# Designing a minibinder for a PIN domain-containing protein

The target is a PIN domain-containing protein from Actinomycetota.

Target sequence: MSLLLDTHVILWWLTDDPALGADLRDRLDHDPDVYVSSASIWEIAMKQASGKLAGPADLPERVVGSGFLPLPIDARHTIEAARLPSIHRDPFDRILVAQARCEELTLVTRDPYCLRYDVAVLEL

Starting binder: NGLSFDENIQLISDIIVDGGLVKASEVDDKNGTKESYEKRLDKIASKVKEYIEKLGIKFDSKEERKKFERLAVRKTLSRLDQISMKEQNQ

Predicted starting complex, target first:
């Protein structure tokens, strides 16, 4: 079962934040089939540019160079995201849910709203 | 060499990080261009491959070796990034 990380999980992993939890940290250290979406790269870069996310200026580049598998956004992902029920309004989270559905990945998140979609979720 | 898949990943990351083969400063924002982060992946991957050979780690397939390399690189980079971020905040 291949994993797709939401943006907060990526950040917690990079910073060794205890919010990640020991079990998930161990899973991410040992599971080779873990994806990071271009949507999360975009979200991080945009939040830094707007002053909403603190951190080193090269944080998006550190995520790109993290050793996780890249998952680019394609048209199918964007169409699916646009057609999701209006449970979650954040376009980045909608793209992640859509990618997880389209690519049959398990979304790793703490967000309980993601459980309301028809998508496999590994909830923190 | 008699260690498990996961034990060998930990060992290689210990050698690279704790052995000082790659410094956290070599992967920090002094080299924060897109090209420098692609190059840090290559640098760490090269060291991982070197120590696979030096430690005599064997794999059942190319796919298993690729998975091993990916995990070892990820673990090593994670440790270096955590050191780098800590040093910048201190």
């Amino acid at each position: 079962m291949s994993l797709l990380l939401d943006t907060h999980v990526i950040l917690w992993w990079l910073t060794d934040d205890p919010a990640l939890g020991a079990d998930l940290r161990d899973r991410l250290d040992h599971d080779p089939d873990v994806y990071v979406s271009s949507a999360s790269i975009w979200e991080i870069a945009m939040k830094q540019a707007s002053g909403k996310l603190a951190g080193p200026a090269d944080l998006p580049e550190r995520v790109v160079g993290s050793g996780f598998l890249p998952l680019p956004i394609d048209a199918r992902h964007t169409i699916e995201a646009a057609r999701l029920p209006s449970i979650h309004r954040d376009p980045f989270d909608r793209i992640l849910v859509a990618q997880a559905r389209c690519e049959e990945l398990t979304l790793v998140t703490r967000d309980p709203y993601c459980l309301r979609y028809d998508v496999a979720v590994l909830e923190l | 060499n008699g260690l498990s898949f996961d034990e060998n990943i930990q060992l290689i990351s210990d050698i690279i990080v704790d052995g000082g083969l790659v410094k956290a400063s070599e992967v920090d924002d002094k080299n924060g261009t897109k090209e420098s982060y692609e190059k840090r992946l290559d640098k760490i991957a090269s060291k991982v491959k070197e120590y696979i050979e030096k430690l005599g780690i064997k794999f059942d397939s190319k796919e298993e070796r690729k998975k091993f390399e990916r995990l070892a690189v990820r673990k090593t980079l994670s440790r270096l990034d955590q050191i780098s971020m800590k040093e910048q905040n201190q």

All structures and binding changes here are computed rather than measured, and reflect how a structure prediction model judges each variant's interface.

## 1. Asp28 and Arg74

The starting binder has no reliably modelled position on the target, so its contacts are unknown. What happens to predicted binding with tyrosine in place of its loop residue Asp28 and valine in place of Arg74, in helix 3?

Prediction: Reduced binding. This variant has no reliable position either, so the structure offers no explanation. The starting design remains the reference, meaning the best design so far.

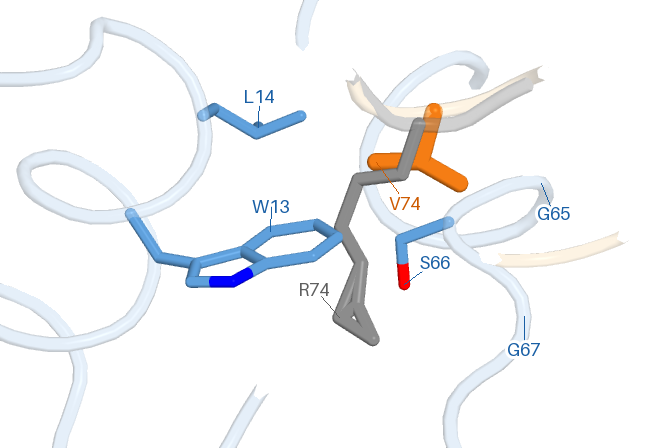
Valine (orange) in place of binder Arg74 (gray), with the old binder overlaid on the new pose and target Trp13, Leu14 and Gly65 to Gly67 in blue. The close-ups each come from a single predicted structure, whose polar contacts are dashed; some don't hold up in repeat predictions, and the text doesn't count them.

## 2. Arg74 and Gln82

Do phenylalanine in place of Arg74 and glycine in place of Gln82, both in binder helix 3, do anything to modelled binding?

Prediction: Yes, they weaken it, and the docking stays uncertain. Glycine can destabilize a helix, but the effects of the two mutations cannot be separated here.

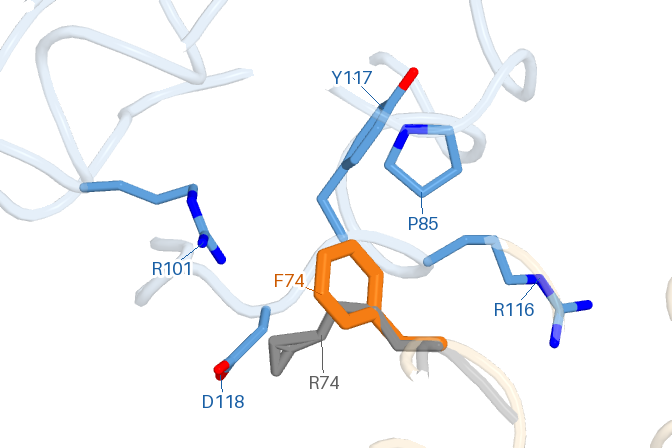
Phenylalanine in place of Arg74 near target Pro85, Arg101 and Tyr117, with the old binder overlaid on the new pose.

## 3. Arg70 and Arg74

Would a binder with valine in place of Arg70 and histidine in place of Arg74 be expected to bind better or worse?

Prediction: Worse than the reference. Helix 3 gives up two long, positively charged side chains, but without a dependable pose the cause stays open.

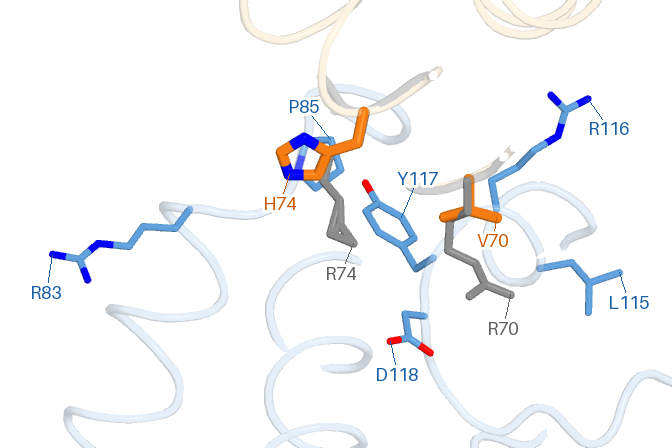
Valine in place of Arg70 and histidine in place of Arg74 near target Arg83, Pro85 and Tyr117, with the old binder overlaid on the new pose.

## 4. Lys67 and Arg74

Do tyrosine in place of Lys67 and phenylalanine in place of Arg74, again in binder helix 3, weaken or strengthen the predicted association?

Prediction: They weaken it. Trading two charges for aromatic rings leaves the binder's placement unresolved, with no contacts to interpret.

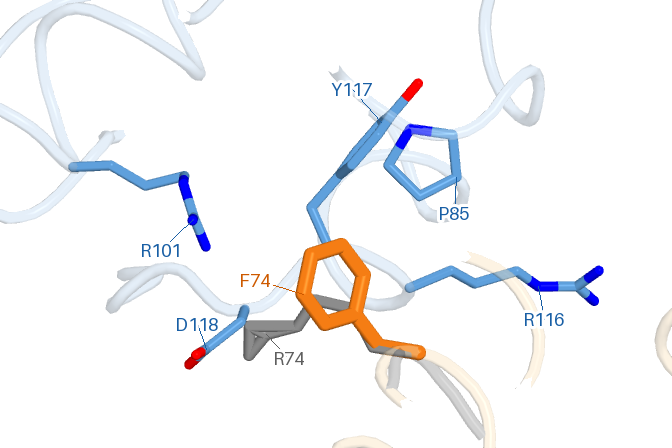
Phenylalanine in place of Arg74 near target Pro85, Arg116 and Tyr117, with the old binder superposed on the new pose.

## 5. Arg70

What is the computed effect on binding of histidine in place of the binder's Arg70 alone?

Prediction: Reduced binding. Histidine is shorter than arginine and usually uncharged, but the complex is too uncertain to show whether either difference matters.

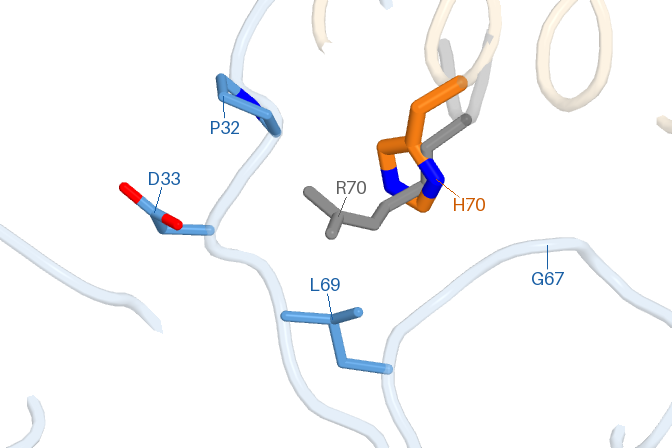
Histidine in place of Arg70, with target Pro32, Asp33, Gly67 and Leu69.

## 6. Tyr37

Does lysine in place of Tyr37, in binder helix 2, change predicted binding at all?

Prediction: Yes, it weakens it. A flexible, charged chain replaces an aromatic ring, and no trustworthy interface emerges to explain the loss.

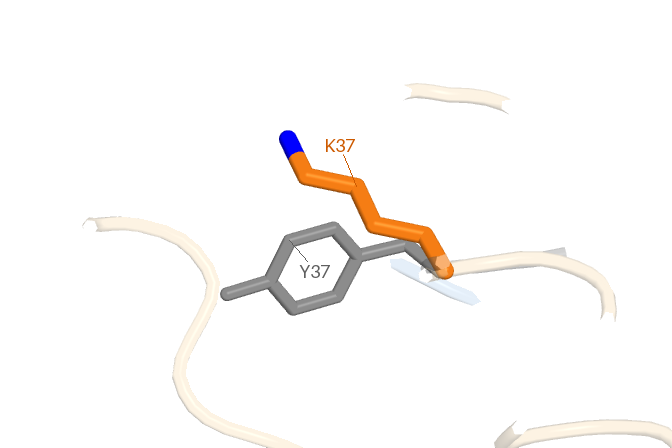
Lysine in place of Tyr37, with the old binder overlaid on the new pose and no target residue close enough to draw.

## 7. Val27 and Arg74

Is modelled binding better or worse with methionine in place of Val27, in a binder loop, and leucine in place of Arg74?

Prediction: Worse than the reference. The binder still has no settled placement, and neither mutation can be singled out as the cause.

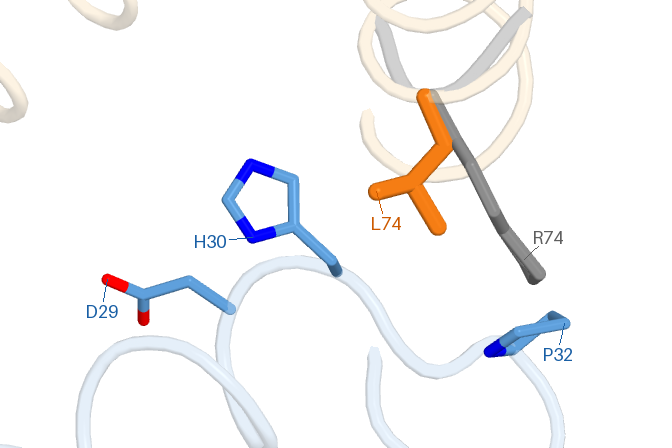
Leucine in place of Arg74 near target Asp29, His30 and Pro32, with the old binder superposed on the new pose.

## 8. Leu71 and Gln88

Do isoleucine in place of Leu71 and phenylalanine in place of Gln88, both in binder helix 3, weaken or strengthen the computed association?

Prediction: They weaken it. Isoleucine generally suits helices less well than leucine, but with two mutations and a doubtful pose, that is only a possible reason. The starting design is still the reference.

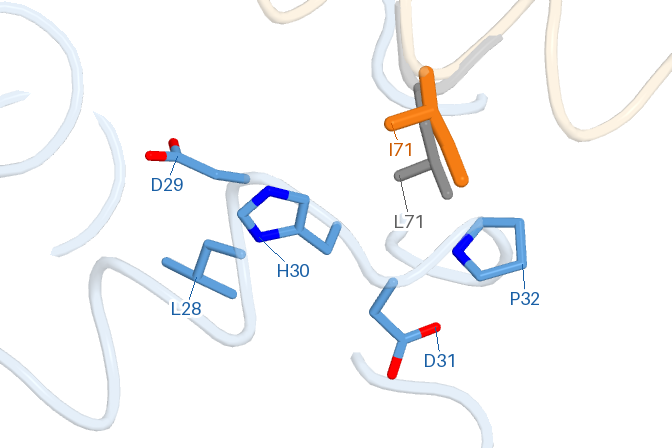
Isoleucine in place of Leu71, beside the target stretch from Leu28 to Pro32.

## 9. Ser78

What does phenylalanine in place of Ser78, a small polar residue in binder helix 3, mean for predicted binding?

Prediction: Enhanced binding. The binder now has a defined pose, in which Phe78 rests against target Trp13 and Asp16. The large ring probably provides an anchor by covering tryptophan surface that serine cannot. This variant becomes the reference.

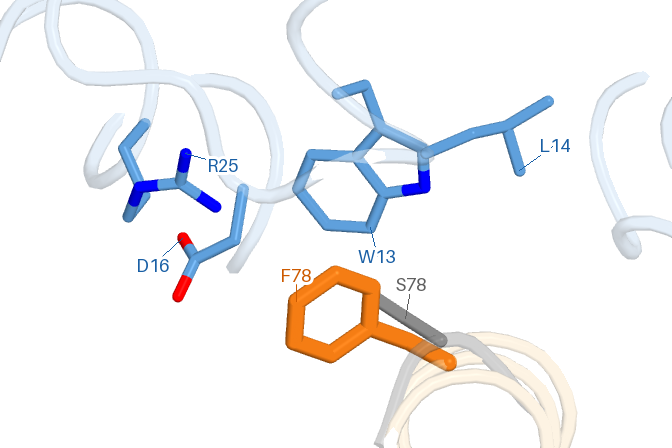
Phenylalanine in place of Ser78, with target Trp13, Leu14, Asp16 and Arg25.

## 10. Arg74

In the new reference, binder Arg74 hydrogen-bonds to the backbone of target Leu28 and Asp31 and lies against Gly67 and Phe68. Does phenylalanine in place of Arg74 do anything to modelled binding?

Prediction: Yes, it weakens it greatly. The defined pose disappears, and Arg74 is kept. Arginine can donate hydrogen bonds to several backbone carbonyls at once, which a phenyl ring cannot. The earlier valine, histidine and leucine would also lack that combination of reach and bonding, though each comes with a second mutation.

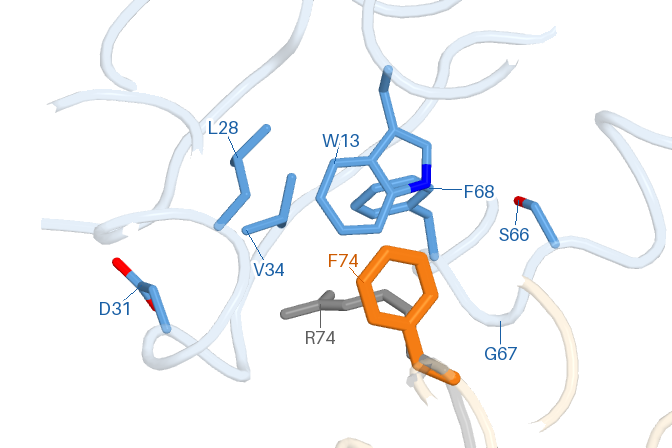
Phenylalanine in place of Arg74 near target Leu28, Asp31, Gly67 and Phe68, with the variant overlaid on the reference pose.

## 11. Asp6 and Asp81

Asp6, in binder helix 1, touches and hydrogen-bonds to target His30, while Asp81, in helix 3, forms a salt bridge with target Arg62. Is predicted binding better or worse with methionine in place of Asp6 and alanine in place of Asp81?

Prediction: Far worse than the reference, which stays unchanged. The binder can no longer be placed with confidence. Neither new side chain can reproduce the old polar interactions, a likely cause, although each mutation's share is unknown.

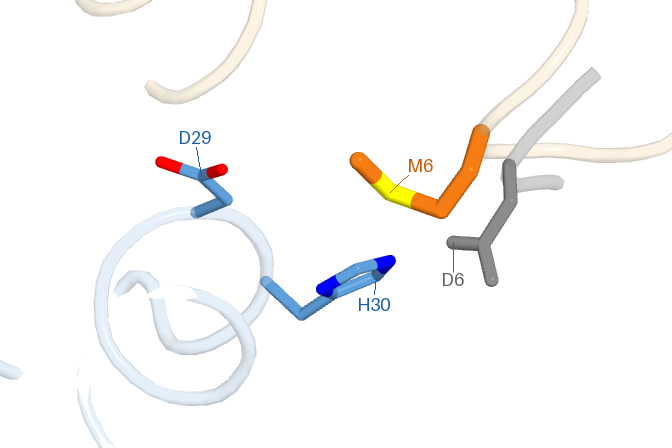
Methionine in place of Asp6, beside target Asp29 and His30.

## 12. Arg70

Binder Arg70 forms a salt bridge with target Asp33, hydrogen-bonds to the backbone of Pro32, and leans on Pro32 and Leu69. With Phe78 now in the binder, does histidine in place of Arg70 weaken or strengthen the modelled association?

Prediction: It does neither. His70 keeps the Pro32 and Leu69 contacts and trades the salt bridge for a hydrogen bond to the backbone of target Gly67, which may compensate. The same mutation hurts the starting design, so this tolerance seems to depend on context. The reference keeps Arg70.

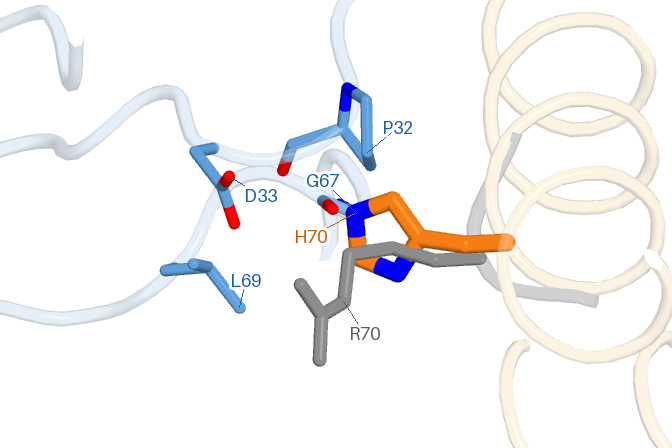
Histidine in place of Arg70, near target Pro32, Asp33, Gly67 and Leu69.

## 13. Asp29

The binder's loop residue Asp29 only grazes target Asp58. What is the computed consequence for binding of proline in place of Asp29?

Prediction: Greatly enhanced binding, and this variant becomes the reference. Pro29 settles against Asp58. Elsewhere, binder Arg40 gains hydrogen bonds to the backbone of target Arg62 and Gly65, while coming close to Arg62's like charge, and binder Tyr37 loses contact with Asp58 and Arg62. Proline may help both by removing a negative charge next to another and by stiffening the loop.

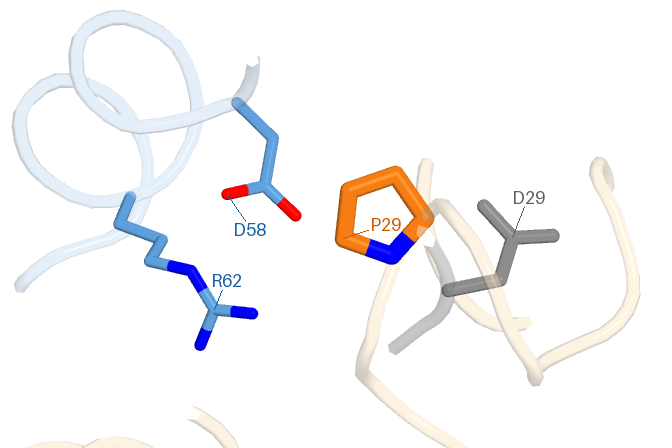
Proline in place of binder Asp29 near target Asp58 and Arg62, with the old binder overlaid on the new pose.

## 14. Tyr37

Binder Tyr37 now sits against target Glu61 and hydrogen-bonds to its backbone. Does phenylalanine in place of Tyr37 affect predicted binding at all?

Prediction: Not really, it's neutral. Phe37 loses the hydrogen bond but touches both Glu61 and Val64 of the target. Together with the earlier lysine result, this suggests that the ring matters more than its hydroxyl. Tyr37 stays in the reference.

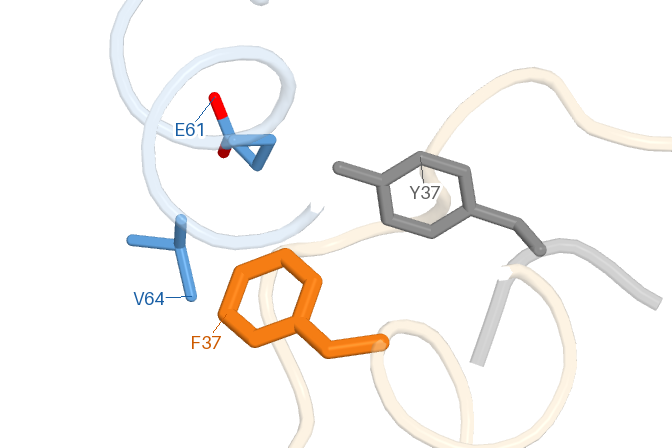
Phenylalanine in place of Tyr37 near target Glu61 and Val64, with the old binder superposed on the new pose.

## 15. Leu41

Leu41, in binder helix 2, lies against target Gly65. Would a variant with aspartate in place of Leu41 be expected to bind better or worse?

Prediction: Far worse than the reference, and the docking becomes unreliable. Glycine leaves room for a nonpolar side chain to approach the target's backbone, and burying a charge there is probably costly. Leu41 is retained.

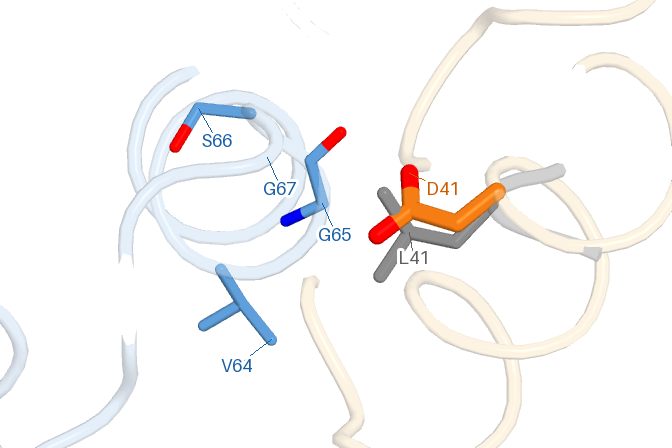
Aspartate in place of Leu41 near target Val64 to Gly67, with the variant overlaid on the reference pose.

## 16. Asp6

Binder Asp6 still touches and hydrogen-bonds to target His30. Does threonine in place of Asp6 weaken or strengthen the computed association?

Prediction: It weakens it sharply, so Asp6 stays. Thr6 merely brushes His30. Elsewhere, binder Lys34 meets target Val64 and binder Tyr37 returns to target Asp58, while target Arg62 loses its salt bridge with binder Asp28 and its hydrogen bond and charge proximity with binder Arg40. The missing bond to His30 is a plausible cause, and it also fits the earlier variant containing Met6.

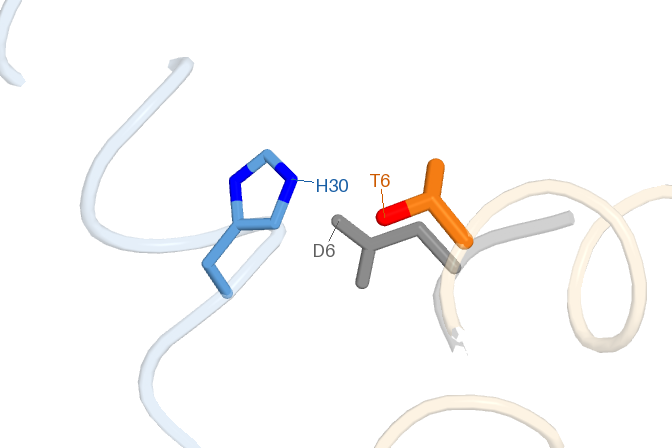
Threonine in place of Asp6, next to target His30.

## 17. Gly32 and Leu77

The binder's loop residue Gly32 has no consistent target contact, and Leu77, in helix 3, only skims target Gly65 and Ser66. What happens to predicted binding with alanine in place of Gly32 and serine in place of Leu77?

Prediction: Enhanced binding, and both mutations are kept. Ala32 meets target Asp58, while Ser77 hydrogen-bonds to the backbone of Gly65 and fits against Ser66. Either mutation or both could supply the gain. Binder Lys34, Tyr37, Asp28 and Arg40 change contacts just as in the Thr6 variant, so that rearrangement alone explains neither outcome.

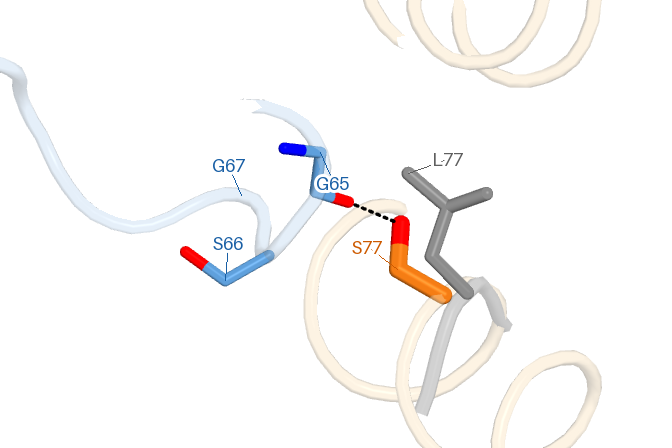
Serine in place of Leu77, with target Gly65, Ser66 and Gly67.

## What this target wants from a binder

The best design overall is variant 17, which carries Pro29, Ala32, Ser77 and Phe78. Its interface is confidently modelled, and it is predicted to bind far better than the start.

Final binder: NGLSFDENIQLISDIIVDGGLVKASEVDPKNATKESYEKRLDKIASKVKEYIEKLGIKFDSKEERKKFERLAVRKTSFRLDQISMKEQNQ

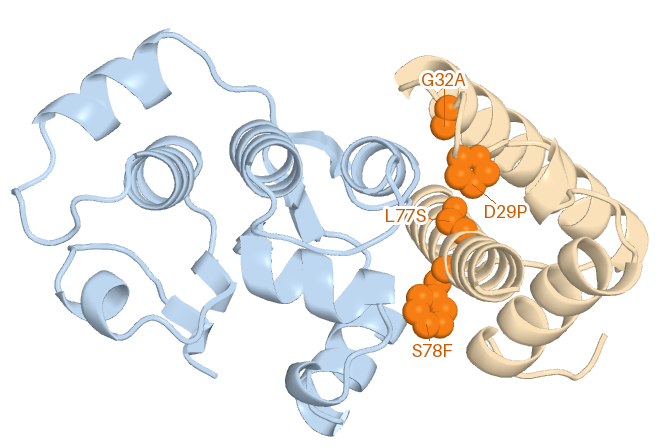
The final complex, with the target in pale blue, the binder in pale orange and the side chains that differ from the start as orange spheres.

Binder helix 3 carries much of the interface. Here the predictions favor an aromatic ring at position 78 against target Trp13, and arginine at 74 to bond with the backbone of target Leu28, Asp31 and Pro32. Position 70 accepts arginine or histidine once Phe78 is present. Binder Asp81, Ser84, Met85 and Gln88 gather around target Arg62, although no variant isolates their contributions.

On the other helices, the predictions favor aspartate at position 6 for target His30, nonpolar leucine at 41 over target Gly65, and tyrosine or phenylalanine at 37 beside target Glu61. In the loop near target Asp58, they strongly prefer proline to aspartate at 29. Alanine at 32 and serine at 77 are favored as a pair.

The changes to avoid, by these predictions, are replacing the binder's Arg74 or Asp6, putting a negative charge at 29 or 41, and, on less certain structural grounds, trading the ring at 37 for lysine.